# Substitutions in an antibody Fv against Anopheles Enhancer of yellow 2

The target is the Enhancer of yellow 2 transcription factor from Anopheles.

Target sequence: MYSKSTDQITLLHGDRVRLKHLLRTRLVECGWTEQVKLLGRKAIIDGGETNVDNIIQKITPEARGLIPDLVKKELLEKIRLILQEQQRRDILKRKDELKKKDEHRKKEDFMKKDTK

Starting Fv, numbered sequentially along each chain: VH: DVQLQESGPSLVKPSQTLSLTCSVTGDSIKRRSWSWIRKFPGNRLEYMGYVYSDGYKIYNPSLKSRISITRDTSKNQYYLDLNSVTTEDTATYYCANANRPYWGQGTLVTVSA VL: DIVLTQSPATLSVTPGNSVSLSCRASQSVSRGLHWYQQKSHESPRLLIKYATDLASGIPSRFSGSGSGTDFTLSINSVETEDFGMYFCQQNNYAPFTFGGGTKLEIK

The predicted pose of the binder on its target:
Amino acid sequence: MYSKSTDQITLLHGDRVRLKHLLRTRLVECGWTEQVKLLGRKAIIDGGETNVDNIIQKITPEARGLIPDLVKKELLEKIRLILQEQQRRDILKRKDELKKKDEHRKKEDFMKKDTK
Amino acid sequence: DVQLQESGPSLVKPSQTLSLTCSVTGDSIKRRSWSWIRKFPGNRLEYMGYVYSDGYKIYNPSLKSRISITRDTSKNQYYLDLNSVTTEDTATYYCANANRPYWGQGTLVTVSA
Amino acid sequence: DIVLTQSPATLSVTPGNSVSLSCRASQSVSRGLHWYQQKSHESPRLLIKYATDLASGIPSRFSGSGSGTDFTLSINSVETEDFGMYFCQQNNYAPFTFGGGTKLEIK
Repeated sequence: MYSKSTDQITLLHGDRVRLKHLLRTRLVECGWTEQVKLLGRKAIIDGGETNVDNIIQKITPEARGLIPDLVKKELLEKIRLILQEQQRRDILKRKDELKKKDEHRKKEDFMKKDTK
Repeated sequence: DVQLQESGPSLVKPSQTLSLTCSVTGDSIKRRSWSWIRKFPGNRLEYMGYVYSDGYKIYNPSLKSRISITRDTSKNQYYLDLNSVTTEDTATYYCANANRPYWGQGTLVTVSA
Repeated sequence: DIVLTQSPATLSVTPGNSVSLSCRASQSVSRGLHWYQQKSHESPRLLIKYATDLASGIPSRFSGSGSGTDFTLSINSVETEDFGMYFCQQNNYAPFTFGGGTKLEIK
């Protein structure tokens, strides 16, 4: 039994780690992390926030909007390519498994013929 | 202190390849993003392309078939090659650290027969 | 490509007065809009990053405002050293693009 639709949606753990590292690198190099730090400082100074979780919740919507579109596009393109390759490998793996089943069935049919 | 310096020919003939070098001192080019920008006569600036610290490149689509940006991390230099130039490529060329204040002083390249 | 339209093309001002320079983007660039100054025979100098953040070493008479499509560079009490070209630049979309510039000149 297989859960085709669920597996096709989920990124592998290794690919997720690599994509997170890439995103972090791009955000640092474009200046996003510097901008998010300024948002946090403003929340503390202007808004009086002292709780880290409250600061994060307050700034997260604006911080998400600061991500450059070119970074989002690169990430989405890489995700699409990873998922396409996973799907291609899954199709080839299923073909190989069906081939092995057919060869096994032919071998069993041959053995039955010999016993009669 | 980070310094950038452009070098290369000041005159290139049409149809040839324009090749420029950016020499960087005071920082390792492996750690940051670097770019090429040019200023045409009439004060129009064009962002030509840049390379991320991991080597991934983004080129202006108007130049994509003609432009190449490469790096030599052992020399701490990065390069611009622009193929098949025309007189419309006459400009002052700058190397710059992407999204940072460091720019070279610029080098004028004239494309003329 | 994102078109950045700067206005006015030329702005004449007497030193000591204040001015505002406009940059309008053809679609939202969020806060990914930066301002540069370029004087004759010099490299561009970063003034404002991310619409509002004053770059290191830039006098506080410079300030930036706006987000999305409409951006303003303000110079309070213009000094003689401020005359030259001013460019906006966006880095939200590839390719990065510059505005056509505003020339700030002495009246």

Every structure and outcome here is computed, and none comes from a measurement.

## Candidate 1: VL Y93S

The substitution is Y to S at position 93 of VL, where the tyrosine rests against target D69. The candidate ranks about the same as the starting design, which remains the baseline. The serine only grazes D69, while VL N92 gains a hydrogen bond to it, so the ring appears dispensable.

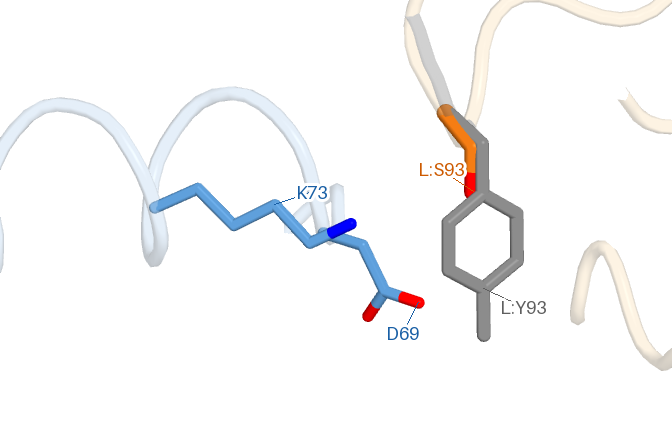
VL Y to S at position 93, with the old side chain in gray, the new one in orange and target D69 and K73 in blue. In every panel, a dashed line is a polar contact in that particular model; the text counts only contacts that most of the models share.

## Candidate 2: VH Y56Q, VL R31E and D53N

VH takes Y to Q at position 56, and VL takes R to E at position 31 and D to N at position 53. The tyrosine lies against target E74, the arginine touches target L66 near the like-charged K42, and the aspartate hydrogen-bonds to target Q35.

The modelled interaction is essentially unchanged, and the baseline stays. VH Q56 hydrogen-bonds to target K78, and VL N53 keeps the Q35 bond while reaching target L38. VL E31 still touches L66 but sits near target E62, possibly trading one repulsion for another.

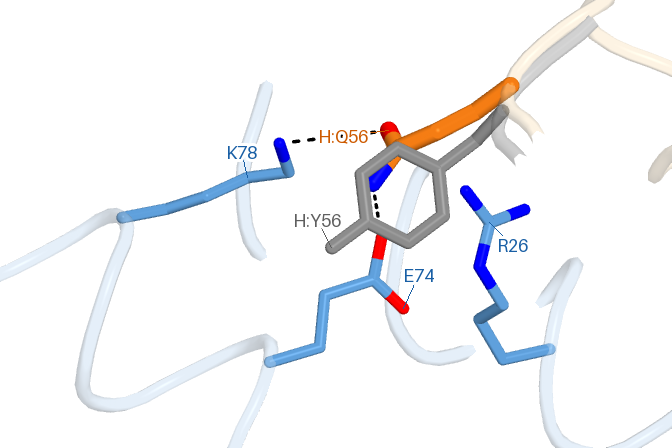
VH Y to Q at position 56, with target R26, E74 and K78.

## Candidate 3: VH Y52K and N99V, VL A94V

This candidate combines Y to K at position 52 and N to V at position 99 of VH with A to V at position 94 of VL. The tyrosine leans on target R26, the asparagine skims target E29 and C30, and the alanine just reaches target L70.

It is far less likely to bind, by the model, and is dropped. No reliable arrangement of the complex emerges, so contacts cannot explain the result.

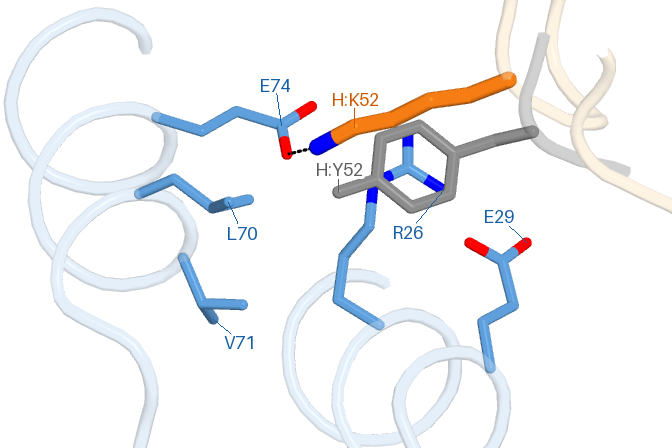
VH Y to K at position 52, with target R26, E29, L70, V71 and E74.

## Candidate 4: VH N99Y

N to Y at position 99 of VH replaces the CDR-H3 residue that skims target E29 and C30. The candidate is a better predicted binder and becomes the baseline. The ring settles against target C30 and G31, the tyrosine hydrogen-bonds to target E34, and VL D53 gains contact with target L38. The larger side chain probably fills space that asparagine leaves open beside the target glycine.

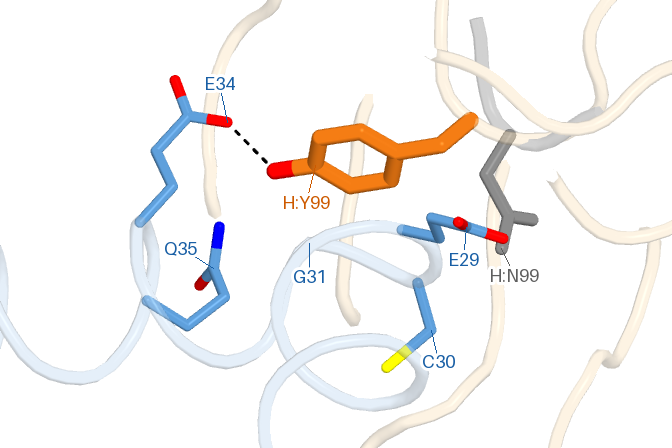
VH N to Y at position 99, with target E29, C30, G31, E34 and Q35.

## Candidate 5: VH Y52H

Y to H at position 52 of VH alters the CDR-H2 ring lying against target R26. The modelled interaction gets weaker, so tyrosine stays. Histidine keeps the R26 contact and both touches and hydrogen-bonds to target E29. However, VL K49 loses its salt bridge to target E34, and VL D53 leaves target L38. The local gains may come at the expense of the fit across VL.

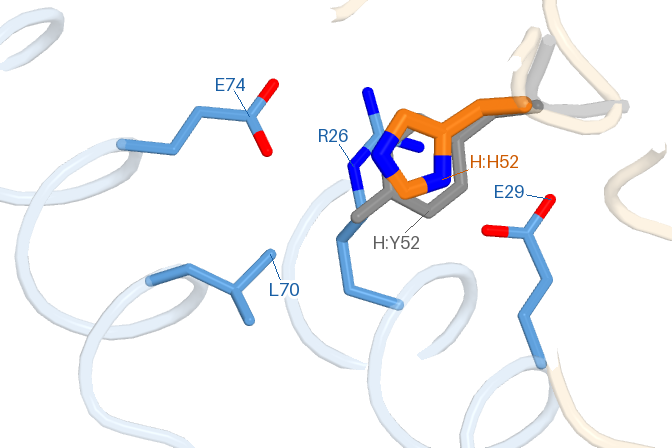
VH Y to H at position 52, with target R26, E29, L70 and E74.

## Candidate 6: VH Y52R

Y to R at position 52 of VH replaces the same partner of target R26. The candidate ranks far worse and is set aside. The arginine forms a salt bridge with target E74 but presses against the positive R26. VH Y56 loses target E74, and VL S30 and R31 lose target G65 and L66. Charge repulsion plausibly adds to the cost of removing the tyrosine.

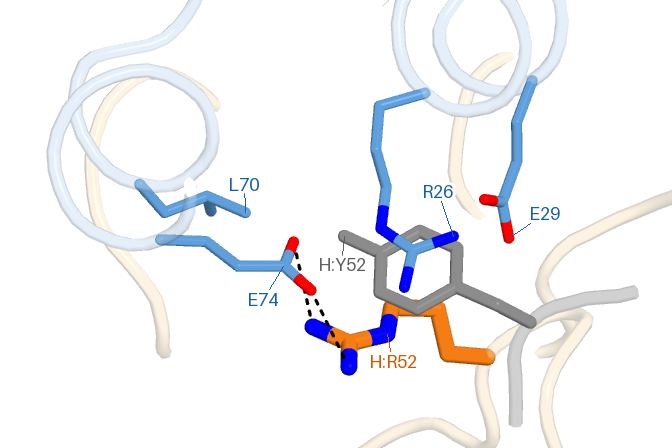
VH Y to R at position 52, with target R26, E29, L70 and E74.

## Candidate 7: VH Y56E, VL Y93A and A94L

Y to E at position 56 of VH accompanies Y to A at position 93 and A to L at position 94 of VL. In the baseline, VH Y56 contacts target R26 and E74, VL Y93 covers target D69, and VL A94 grazes target L70.

The result is a much poorer predicted binder and is not kept. VH E56 forms salt bridges with target R26 and K78 but lies near the negative E74, and VL L94 meets L70. Repulsion or crowding could be responsible, though no substitution is isolated.

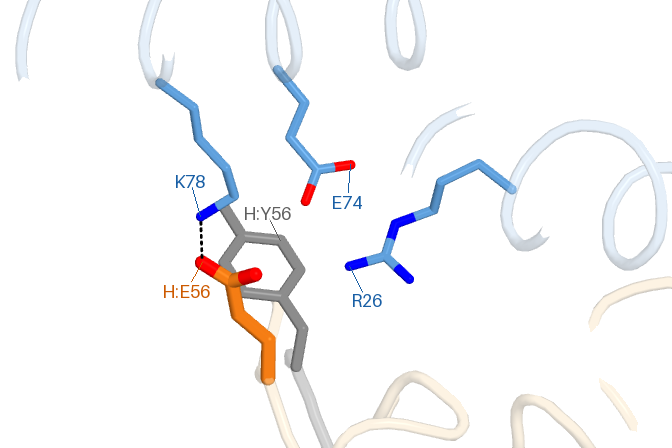
VH Y to E at position 56, with target R26, E74 and K78.

## Candidate 8: VH S33Q and I58Y, VL Y50V

The substitutions are S to Q at position 33 and I to Y at position 58 of VH, plus Y to V at position 50 of VL. The old VH residues lightly touch target E29 and L70, respectively. VL Y50 hydrogen-bonds to the target C30 backbone and rests on Q35.

The modelled interaction gets much weaker, and the baseline stands. VH Q33 engages E29 and C30, VH Y58 meets L70, and VL V50 touches target Q35 and L66. Yet VL loses its C30 bond and the contacts made by its S30, R31 and K49, suggesting that the changes together unseat this chain.

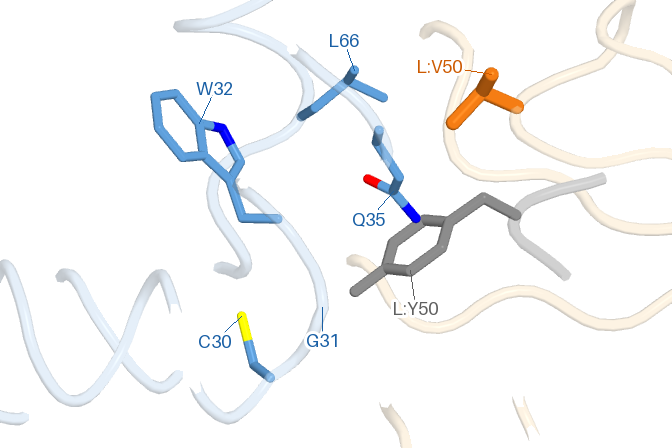
VL Y to V at position 50, with target C30, G31, W32, Q35 and L66.

## Candidate 9: VH I58F

I to F at position 58 of VH changes a residue in marginal contact with target L70. By the model, binding is far less likely, so isoleucine stays. The phenylalanine finds no stable target contact, and VL D53 loses target L38. A ring may fit poorly here, consistent with candidate 8, but these small contact changes do not explain so large a drop.

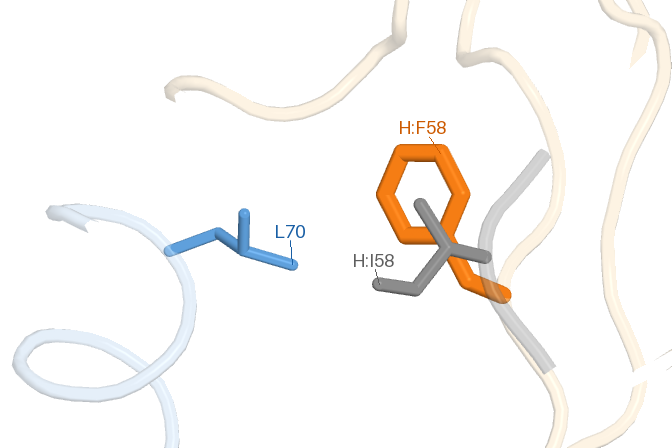
VH I to F at position 58, with target L70.

## Candidate 10: VH Y52A and Y99F, VL D53N

VH receives Y to A at position 52 and Y to F at position 99, and VL receives D to N at position 53. VH Y52 contacts target R26, while VH Y99 touches target C30 and G31 and hydrogen-bonds to E34. VL D53 engages target Q35 and L38.

The candidate ranks worse and is discarded. The alanine scarcely reaches R26, the phenylalanine touches target E29 and C30 without the E34 bond, and the asparagine retains only the Q35 hydrogen bond. Losing either tyrosine could account for the decline.

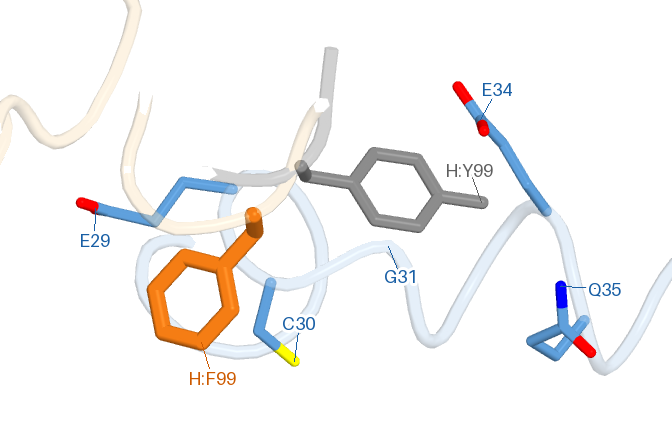
VH Y to F at position 99, with target E29, C30, G31, E34 and Q35.

## Candidate 11: VL R31W, K49Y and Y50L

VL takes R to W at position 31, K to Y at position 49 and Y to L at position 50. In this baseline, the arginine pairs with target E62 and touches L66, and the framework lysine pairs with target E34. The tyrosine engages the target C30 backbone and Q35.

This is a far poorer predicted binder and is not carried forward. The model cannot place it on the target with confidence. Removing both salt bridges is a plausible but unconfirmed cause.

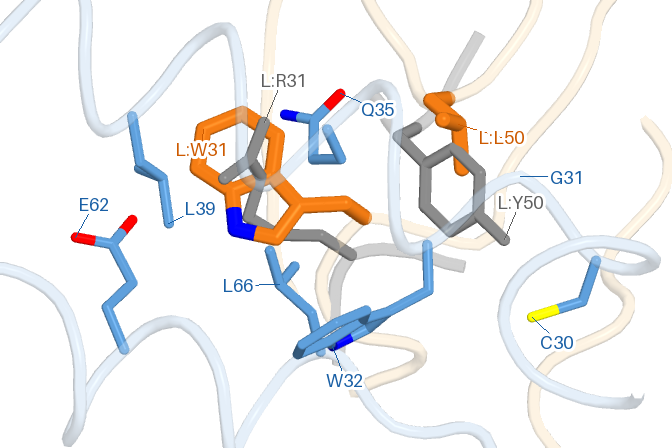
VL Y to L at position 50 and R to W at position 31, with target C30, G31, W32, Q35, L39, E62 and L66.

## Candidate 12: VH S33L, D54E and Y99R

VH takes S to L at position 33, D to E at position 54 and Y to R at position 99. The serine brushes target E29, the aspartate forms a salt bridge with target R26, and the tyrosine engages target C30, G31 and E34.

The candidate ranks far worse, leaving the baseline in place. Its position on the target is too uncertain for contacts to show which substitution matters.

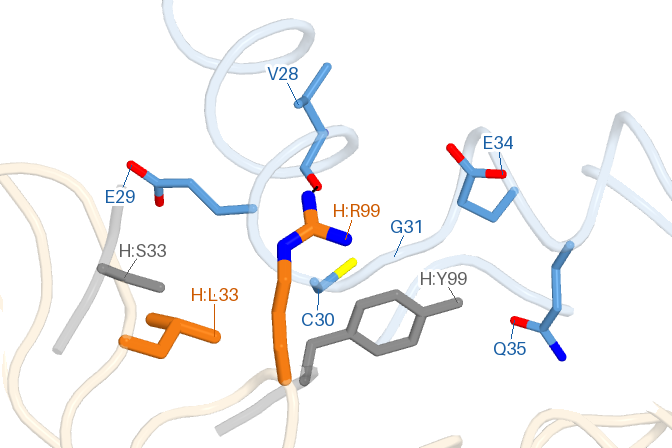
VH Y to R at position 99 and S to L at position 33, with target V28, E29, C30, G31, E34 and Q35.

## Candidate 13: VL R31K, G32I and D53N

VL takes R to K at position 31, G to I at position 32 and D to N at position 53. The arginine contacts target E62 and L66, the glycine has no consistent partner, and the aspartate engages target Q35 and L38.

The modelled interaction gets stronger, and all three substitutions enter the baseline. VL K31 keeps the E62 salt bridge, VL N53 keeps the Q35 hydrogen bond, and VL I32 nestles against target L66 and P68. Covering this nonpolar patch is a likely benefit, although the isoleucine is not tested alone.

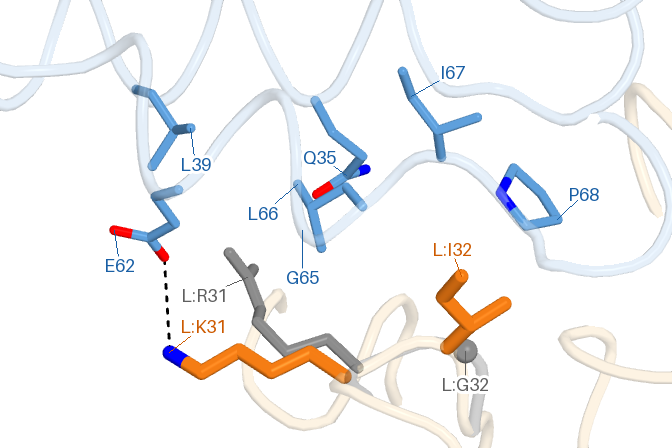
VL R to K at position 31 and G to I at position 32, with target Q35, L39, E62, G65, L66, I67 and P68.

## Candidate 14: VL N92R

N to R at position 92 of VL changes a CDR-L3 residue whose backbone hydrogen-bonds to those of target D69 and L70. Its side chain also bonds to the D69 backbone. The candidate is less likely to bind, by the model, and asparagine stays. Arginine preserves the backbone pairing but loses the side-chain bond, which probably depends on the short amide's reach.

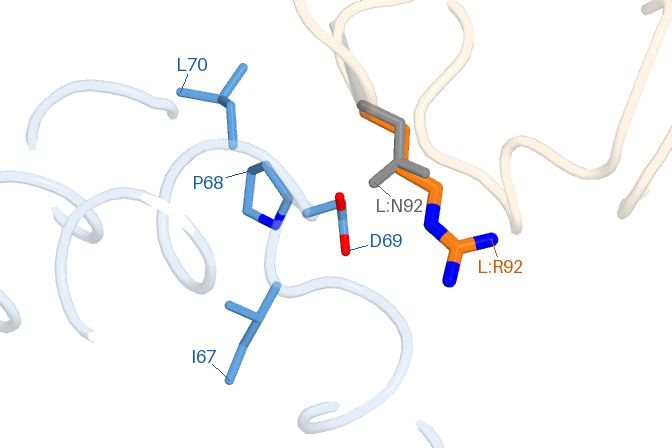
VL N to R at position 92, with target I67, P68, D69 and L70.

## Candidate 15: VL N53W

N to W at position 53 of VL replaces a hydrogen-bond partner of target Q35. The ranking hardly moves, and the baseline is retained. Tryptophan spreads over target Q35, L38, L39 and K42, but the hydrogen bond disappears, as does the salt bridge from VL K31 to target E62. Gains and losses appear to cancel.

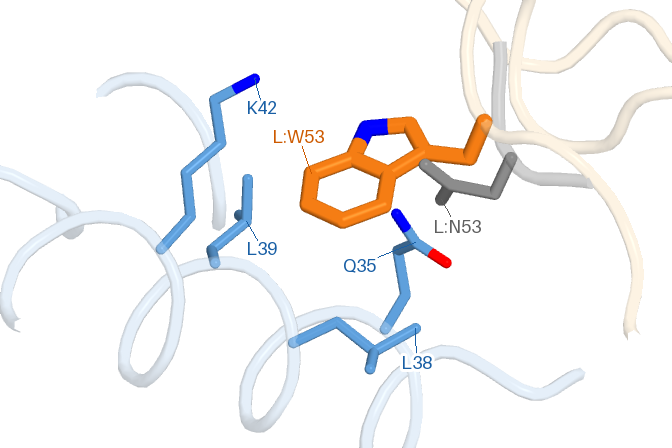
VL N to W at position 53, with target Q35, L38, L39 and K42.

## Candidate 16: VL Y50F

Y to F at position 50 of VL alters a residue that hydrogen-bonds to the target C30 backbone and lies on target G31 and Q35. The candidate is a comparable predicted binder and is not adopted. Phenylalanine loses the bond but keeps both ring contacts, suggesting that the hydroxyl contributes little.

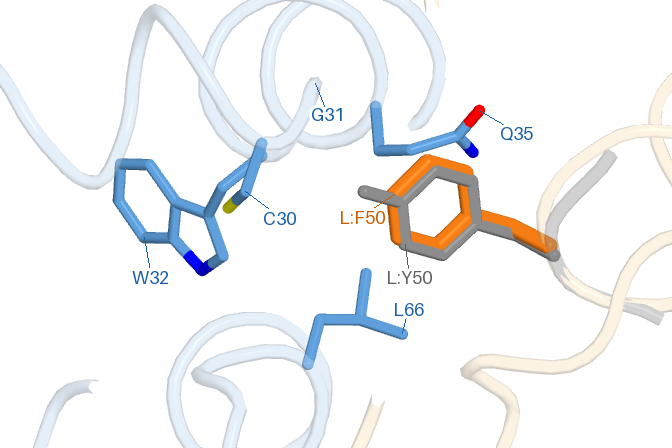
VL Y to F at position 50, with target C30, G31, W32, Q35 and L66.

## Candidate 17: VH Y50F

Y to F at position 50 of VH changes a residue that only brushes target E29. The modelled interaction stays about as strong, and the baseline holds. The ring now meets target L70 and VH S33 hydrogen-bonds to E29, while VL Y50 loses target G31. These shifts may offset one another.

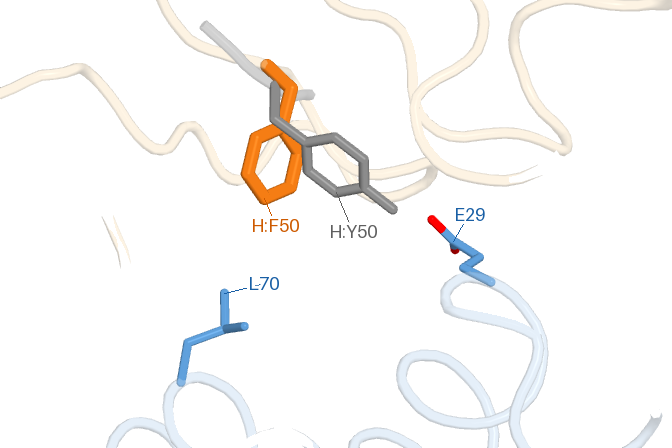
VH Y to F at position 50, with target E29 and L70.

## Final design

Candidate 13 is the best overall. It carries N to Y at position 99 of VH and, in VL, R to K at position 31, G to I at position 32 and D to N at position 53. It ranks better than the start, and its interface is predicted with moderate confidence.

Final sequence: VH: DVQLQESGPSLVKPSQTLSLTCSVTGDSIKRRSWSWIRKFPGNRLEYMGYVYSDGYKIYNPSLKSRISITRDTSKNQYYLDLNSVTTEDTATYYCANAYRPYWGQGTLVTVSA VL: DIVLTQSPATLSVTPGNSVSLSCRASQSVSKILHWYQQKSHESPRLLIKYATNLASGIPSRFSGSGSGTDFTLSINSVETEDFGMYFCQQNNYAPFTFGGGTKLEIK

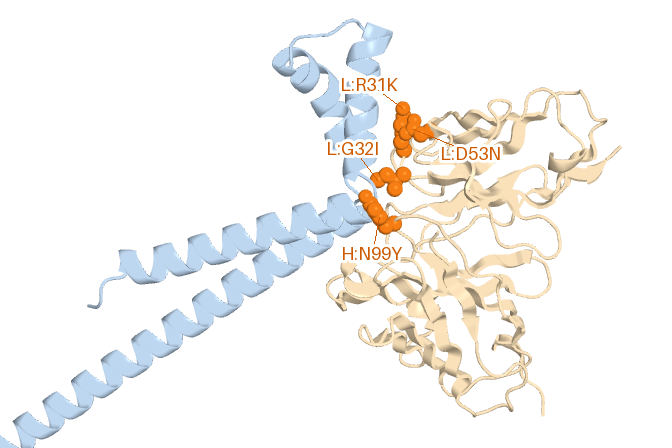
The final complex, with the target in pale blue, the binder in pale orange and side chains that differ from the start as orange spheres.

## What the predictions favor

Along target R26 to Q35, the predictions favor aromatic packing flanked by complementary charges. Tyrosine is preferred at VH 52, against target R26, and at VH 99, against target G31, while VL 50 accepts tyrosine or phenylalanine. VH S53, VH D54 and VL K49 partner target E29, R26 and E34, respectively, though their individual contributions are untested.

Along target E62 to L70, the favored design offers a positive residue at VL 31, a branched nonpolar one at VL 32, asparagine at VL 92 for the target backbone, and VL F96 against target L70. The evidence for VL 31 and 32 comes only from combined substitutions, and VL 96 is never varied. VL 53 and 93 tolerate quite different side chains.

The predictions argue against replacing VH Y52, especially with a positive residue, against an aromatic ring at VH 58, and against arginine at VL 92. They also discourage gaining local contacts at the cost of established ones, or forming salt bridges that bring like charges together among target R26, E74 and K78.